Nanobody designs against a BrnT family toxin

A phenylalanine, lying between a hydrophobic loop and a glutamate-rich helix, is the landmark of this site on a BrnT family toxin from Planctomycetota. Structures and outcomes here are computed, with each effect resting on a model's assessment of the interface rather than on measurement.

Target sequence, possibly one domain of the protein: MIQQGRPVASFSELIGVPFYFYQWDNENEQHVAEHGITSEEFEEVVSDPVETQQSQSSGRPMAFGYTASGKYLACVYEFLDDVTVYPITAYEVED

Starting nanobody, numbered sequentially rather than by an antibody scheme: QVQLQESGGGLVQAGGSLRLSCAASGNSRSLYIAGWYRQAPGKEREFVAAIYGSGRTSYADSVKGRFTISRDNAKNTVYLQMNSLKPEDTAVYYCASGSYNYWGQGTQVTVSS

Modelled complex:
């Protein structure tokens, strides 16, 4: 027993992964909080989006969707591997 | 830090039922998106069931109609109710949290004919 908790790198051997793991740290959690968005709201959108796109400027994936409270968010993230998302930023989208 | 503890595994006859539990210590949002995976000897770990923040659920085809995932936010615990168990369900069952990159240690389920 070498470690508490297992690194995500071993997940490449999984079959049929239907949801992502989210790697939050103080920096990215603070980043989304500066926009009034919680980690739970971010995950809610990215796990069940209305639409996904890639950012033209960075190539990062973007997910669009509603939170339970009815906010419509754009969430920007990176894949660290096939099943792990690193949240970058999020913001509310208006008409 | 989030720690996950699976429990509820054991030996059961085919057609029987078991209820697995996964308890998280620490931040309650660690089980906001959570799931169960299983690994039989000589096979890769496979998806079993997931529950999302909205309360939506998803199941592998091999378990649909027999297994039910649920969450108790007050206890920070996710459950897998397994009914109509088959010998093919024999595996180590792992709880996983979508919010952090942690797995539990696993709980053995053995279904005898």
């Amino acid at each position: 027993m070498i470690q508490q908790g297992r690194p995500v790198a071993s997940f490449s051997e999984l079959i049929g992964v239907p949801f992502y793991f989210y790697q939050w740290d103080n920096e990215n959690e603070q980043h989304v909080a500066e926009h009034g968005i919680t980690s739970e709201e971010f995950e809610e959108v990215v796990s069940d989006p209305v639409e996904t796109q890639q950012s033209q400027s960075s190539g990062r994936p973007m997910a669009f969707g509603y939170t339970a409270s009815g906010k419509y968010l754009a969430c920007v993230y990176e894949f660290l591997d096939d099943v792990t998302v690193y949240p970058i930023t999020a913001y509310e989208v208006e008409d | 830090q989030v720690q996950l503890q699976e429990s509820g595994g054991g030996l059961v006859q085919a057609g029987g039922s078991l209820r697995l539990s996964c308890a998280a210590s620490g931040n309650s949002r660690s089980l906001y998106i959570a799931g169960w995976y299983r690994q039989a000897p000589g096979k890769e770990r496979e998806f079993v069931a997931a529950i999302y923040g909205s309360g939506r659920t998803s199941y592998a085809d091999s378990v649909k109609g027999r297994f039910t995932i649920s969450r108790d936010n007050a206890k920070n615990t996710v459950y897998l109710q397994m009914n109509s168990l088959k010998p093919e369900d024999t595996a180590v069952y792992y709880c996983a949290s979508g919010s952090y990159n942690y797995w539990g240690q696993g709980t053995q389920v053995t279904v005898s004919s």

In the starting model, the nanobody's framework covers the target's loop from Leu14 to Phe19, CDR3 runs alongside Phe21 to Gln23, and CDR1 faces the acidic helix. Each design makes replacements in the running best nanobody and is compared with it.

With N101L in place, the nanobody is predicted to bind better. Its CDR3 Asn101 hydrogen-bonds to the target's Gln23, whereas leucine rests against both Gln23 and Phe21. The binder's Ser30 also reaches the target's Glu40, while its Tyr37 and Trp103 lose touch with Phe19 and Phe21, respectively. The added contacts may outweigh these losses. This becomes the running best.

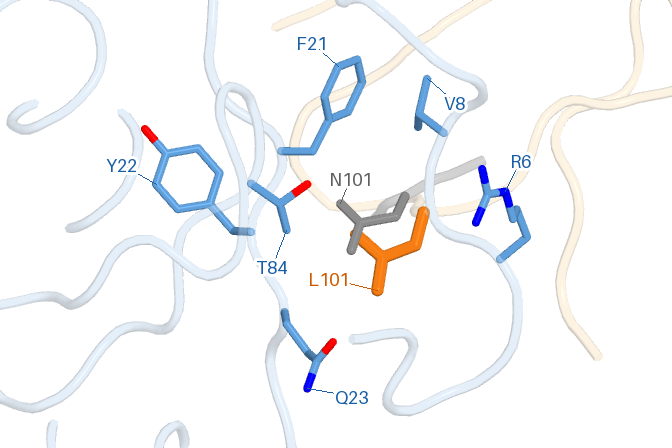
N101L near the target's Phe21 and Gln23, with the old side chain gray, the new one orange and target residues blue. These views use one predicted model apiece and draw its polar contacts as dashes; only those that persist from model to model count as bonds in the text.

Modeling suggests that G35E/Y52F/R56K costs much affinity, and no reliable complex emerges. In the running best, the binder's Gly35 grazes the target's Phe19, while in CDR2 Tyr52 hydrogen-bonds to the Pro18 backbone and Arg56 forms a salt bridge with Asp48. Glutamate beside an aromatic ring could be costly, but the three effects cannot be separated.

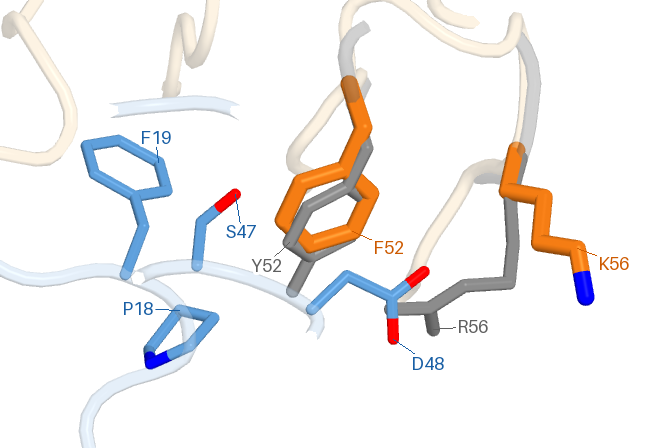
Y52F/R56K laid onto the earlier pose, near the target's Pro18, Phe19, Ser47 and Asp48.

For binding, Y52F/S58D is predicted to be beneficial. Lacking the hydroxyl, the binder's Phe52 trades its hydrogen bond for close contact with the target's Pro18 and Ser47. Asp58 brushes Pro18, where serine made no lasting contact. Both replacements are kept. Neither can be credited alone, but Y52F now looks an unlikely sole cause of the previous loss.

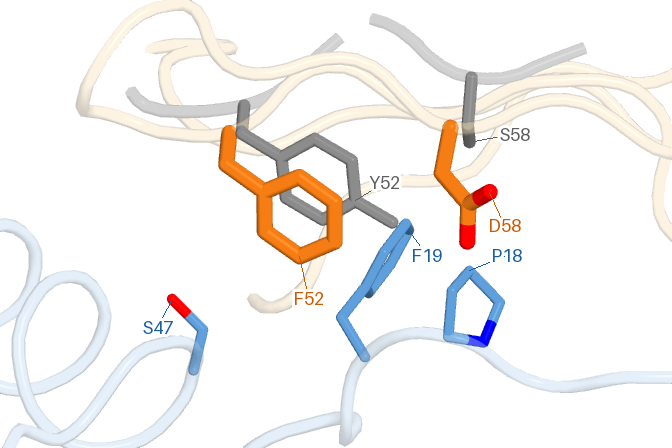
Y52F/S58D beside the target's Pro18, Phe19 and Ser47.

Swap in S30A/Y100I/L101N and the nanobody is expected to be a far stronger binder. Its Ala30 gives up serine's faint contact with the target's Glu40, and Ile100 skims Tyr22 where tyrosine skimmed Val8 and Phe21. The restored Asn101 loses leucine's backbone hydrogen bond to Val8, but keeps Phe21 contact and bonds to Gln23 again. Elsewhere, the binder's Arg29 forms a salt bridge with Glu43, and its Arg45 moves away from the target's like-charged Arg6. These adjustments may explain the gain, which cannot be assigned to any one replacement. All three carry forward.

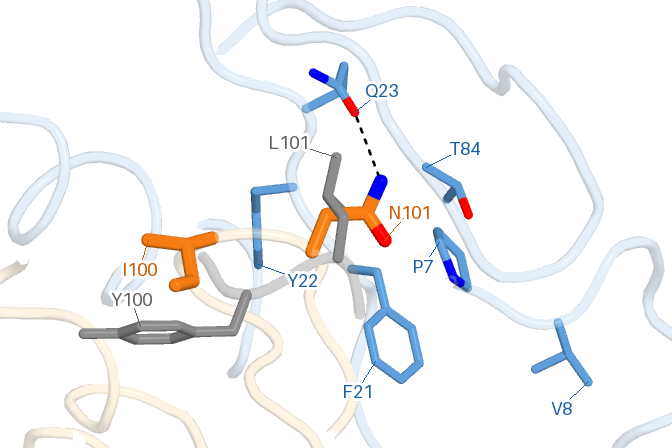
L101N/Y100I near the target's Val8, Phe21, Tyr22 and Gln23.

With I33N/A34M/N101S, binding is predicted to be much worse. In CDR1, Ile33 lies against the target's Phe19 and Glu43, whereas asparagine only hydrogen-bonds to Glu43. Met34, like alanine, grazes Phe19, and Ser101 bonds to the Tyr22 backbone instead of Gln23. The nanobody shifts and loses framework contacts with the target's Leu14 and Ile15. Reduced hydrophobic cover is a possible cause.

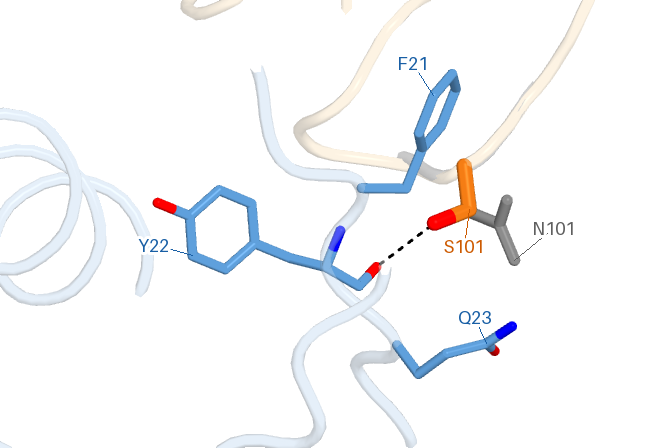
N101S near the target's Phe21, Tyr22 and Gln23, with the old binder laid onto the new pose.

Modeling suggests that the nanobody retains its affinity upon Y102V. Its CDR3 Tyr102 leans on the target's Gln4, and the smaller valine finds no steady partner, so this contact seems dispensable. The running best stays.

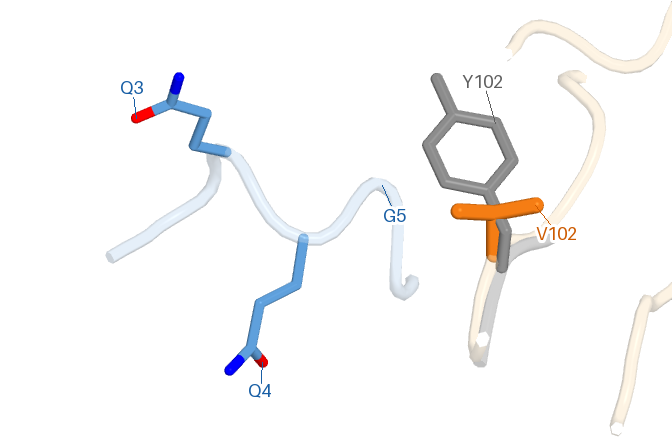
Y102V beside the target's Gln3, Gln4 and Gly5.

Y32W/F52D/Y102F is predicted to be very harmful, leaving the nanobody without a convincing placement. Its Tyr32 normally lies against the target's Glu40 and Glu44 and hydrogen-bonds to the latter, while Phe52 meets Phe19 and Ser47, and Tyr102 meets Gln4. Tryptophan may fit poorly, or aspartate may be unwelcome between an aromatic ring and an acidic helix.

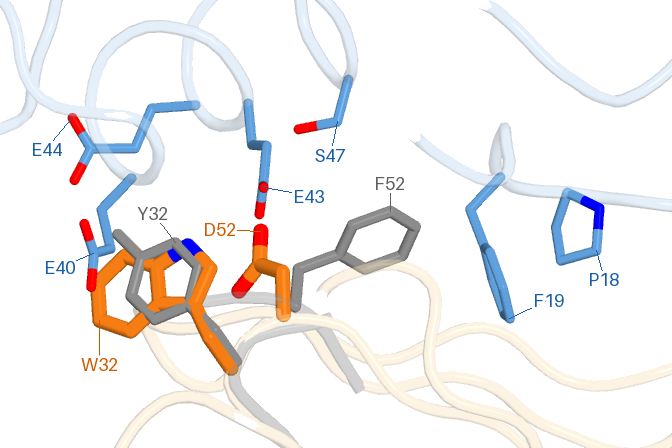
F52D/Y32W laid onto the earlier pose, near the target's Phe19, Glu40, Glu44 and Ser47.

Swap in S97L/S99K/Y102Q and the expected result is a far weaker binder, with no dependable pose. In the running best's CDR3, Ser97 grazes the target's Phe21, Ser99 hydrogen-bonds to Glu43, and Tyr102 meets Gln4. Lysine's charge might seem to suit Glu43, but larger side chains at 97 or 99 may not fit.

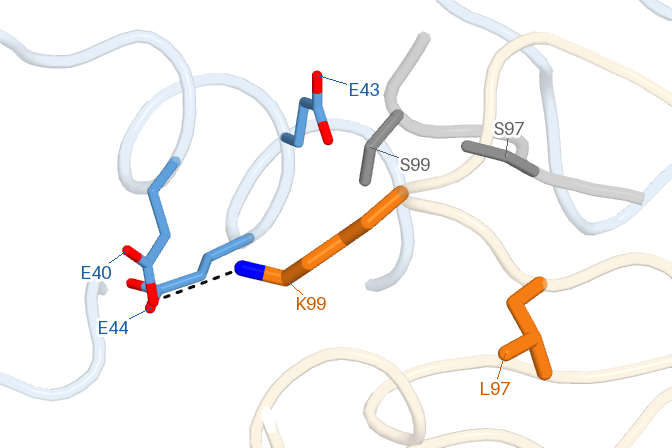
S99K/S97L by the target's Glu40, Glu43 and Glu44.

With A34I/Y102F, the nanobody is predicted to bind about the same. Its Ile34 is as marginal to the target's Phe19 as alanine was, and Phe102 preserves the Gln4 contact. These seemingly tolerated replacements are not kept.

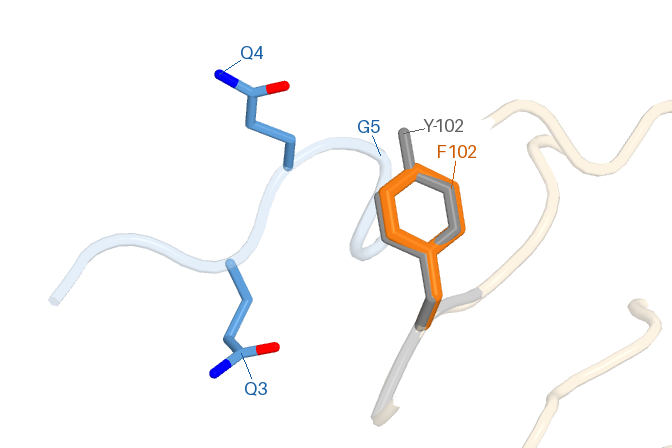
Y102F beside the target's Gln3, Gln4 and Gly5.

Modeling suggests a large loss of affinity upon S99V, and the binding mode becomes uncertain. Valine removes the hydroxyl that bonds to the target's Glu43 and adds a branched, nonpolar group, either of which could matter.

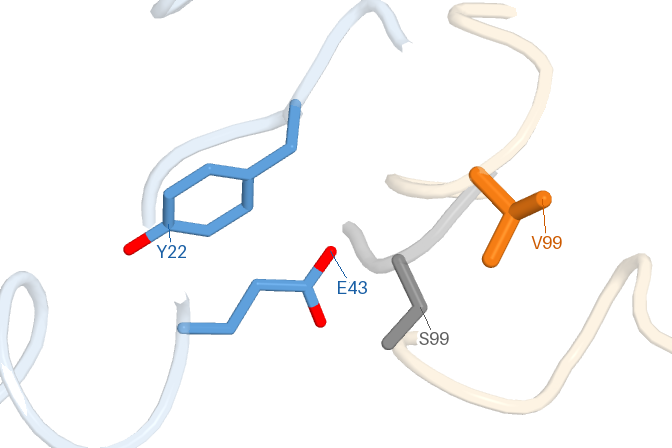
S99V near the target's Tyr22 and Glu43.

For binding, S97K/Y102S is computed to be very harmful. The binder's Lys97 brushes the target's Phe19 as well as Phe21, and Ser102 lets go of Gln4. The nanobody repositions, and although CDR1 finds new partners, Arg29 loses its salt bridge to Glu43 and Tyr32 its hydrogen bond to the target's Glu44. Since valine at 102 also forfeits Gln4 harmlessly, the long lysine is the likelier cause.

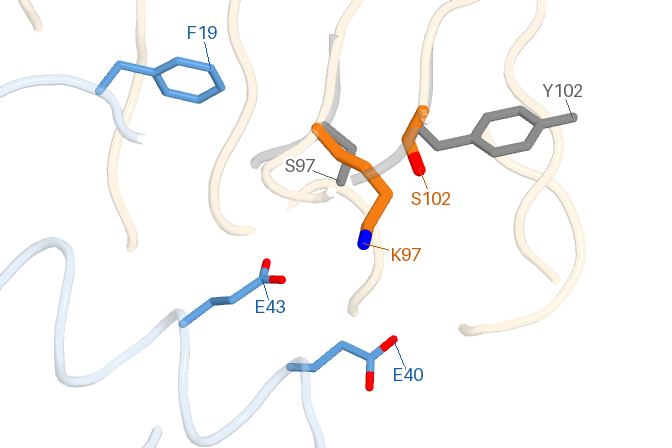
Y102S/S97K near the target's Phe19, Glu40 and Glu43, with the old binder laid onto the new pose.

Swap in Y32D/S99D and the predicted binder is far weaker, with no trustworthy complex. Side chains that hydrogen-bond to the target's Glu44 and Glu43 both become carboxylates, which the acidic helix probably repels.

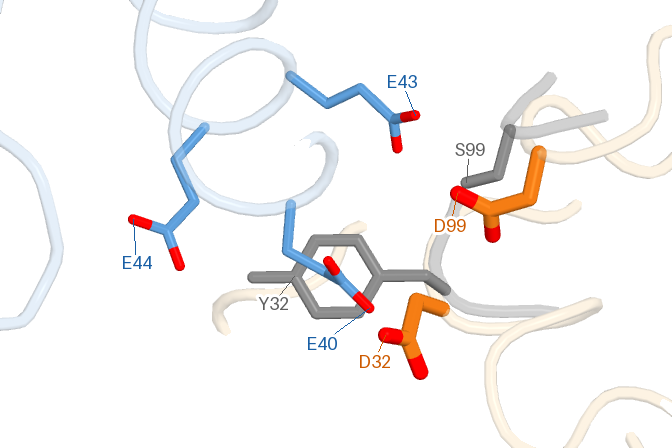
Y32D/S99D laid onto the earlier pose, by the target's Glu40, Glu43 and Glu44.

With S99L, the nanobody is expected to bind much worse, and the model cannot place it securely. Like valine, leucine adds bulk and cannot replace serine's hydrogen bond to the target's Glu43.

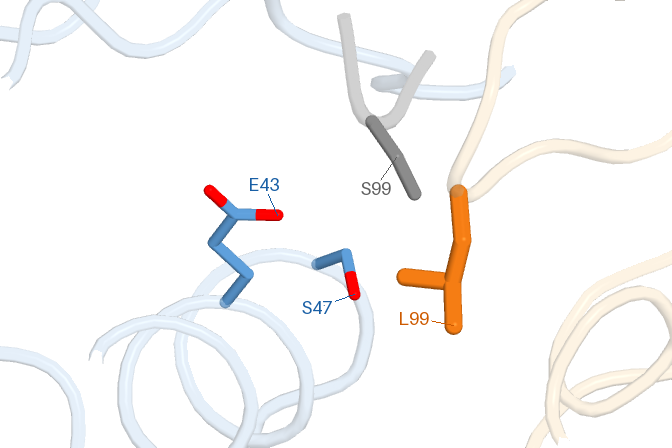
S99L near the target's Glu43 and Ser47.

Modeling suggests that S99M sharply lowers affinity, again without a reliable pose. Methionine is flexible and unbranched, so branching alone cannot explain this position's sensitivity. A small hydrogen-bond donor facing the target's Glu43 fits all the results here.

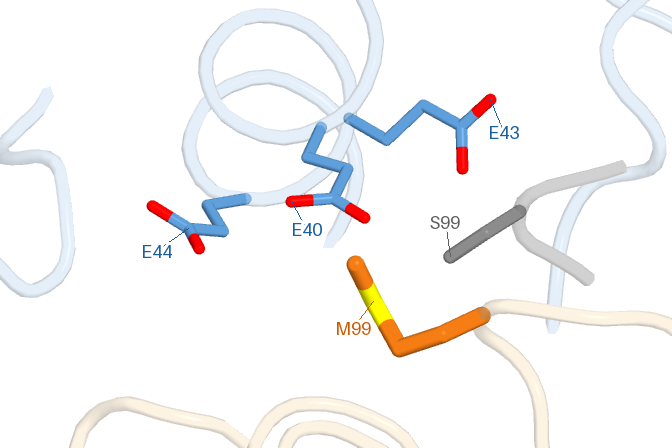
S99M by the target's Glu40, Glu43 and Glu44.

R29M is predicted to be very harmful, leaving no well-defined complex. The binder's CDR1 Arg29 lies along the target's Glu40 and forms a salt bridge with Glu43. Methionine keeps a long chain but lacks the charged tip, suggesting that this tip is what matters.

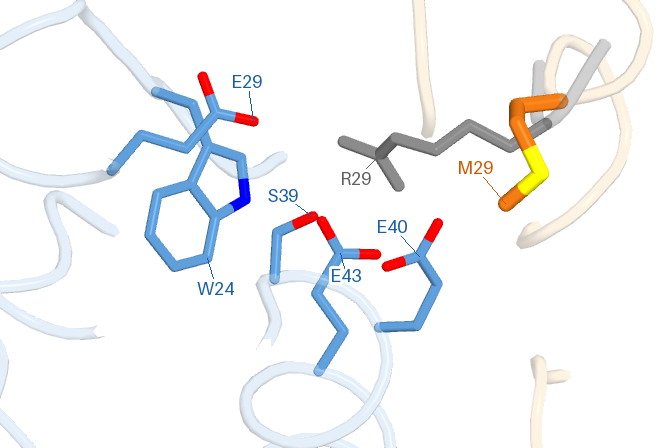
R29M near the target's Glu29, Glu40 and Glu43.

Swap in G98S and the nanobody is expected to bind far more weakly. Serine keeps glycine's backbone hydrogen bond to the target's Tyr22, adds contact with Phe19 and Tyr22, and bonds to Glu43. However, the binder's Arg29 loses its Glu43 salt bridge, Tyr37 leaves Phe19, and Arg56 releases the Ser47 backbone. Even a small side chain here seems to disturb the wider fit.

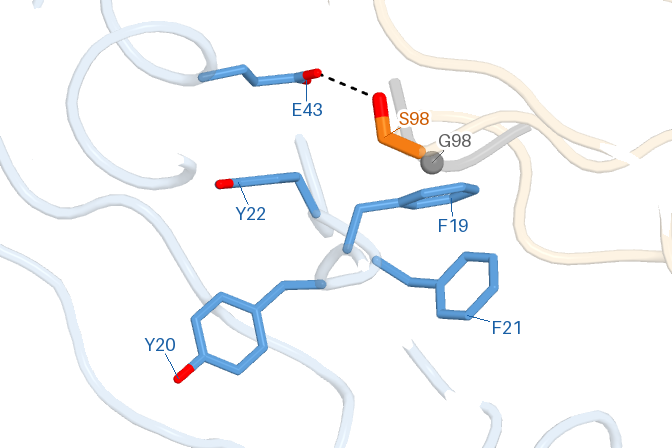
G98S among the target's Phe19, Phe21, Tyr22 and Glu43.

The best design overall comes from the S30A/Y100I/L101N step and differs from the start by S30A/Y52F/S58D/Y100I. Its interface is modeled with confidence, and its predicted binding is far better than the starting nanobody's.

Final sequence: QVQLQESGGGLVQAGGSLRLSCAASGNSRALYIAGWYRQAPGKEREFVAAIFGSGRTDYADSVKGRFTISRDNAKNTVYLQMNSLKPEDTAVYYCASGSINYWGQGTQVTVSS

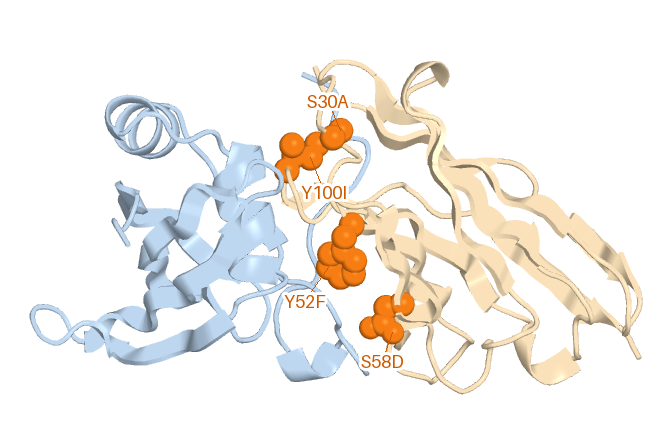
The final complex, with the target pale blue, the binder pale orange and side chains that differ from the start as orange spheres.

The predictions favor a binder that covers the target's hydrophobic stretch from Leu14 to Phe21, here with Ile33, Tyr37, Phe47, Phe52 and Trp103, while the backbones of Arg45 and Phe47 bond to the target's Ile15. Against the acidic helix they favor positive charge and hydrogen-bond donors: the binder's Arg29 and small Ser99 for Glu43, and probably Tyr32 for the target's Glu44. Glycine is preferred at binder position 98, opposite the target's Tyr22, and probably a small residue at 97. Binder positions 34 and 102 look more permissive. The models disfavor bulk at binder positions 97 to 99, loss of the charge at 29 and, on less direct evidence, acidic side chains facing the target's glutamates or Phe19.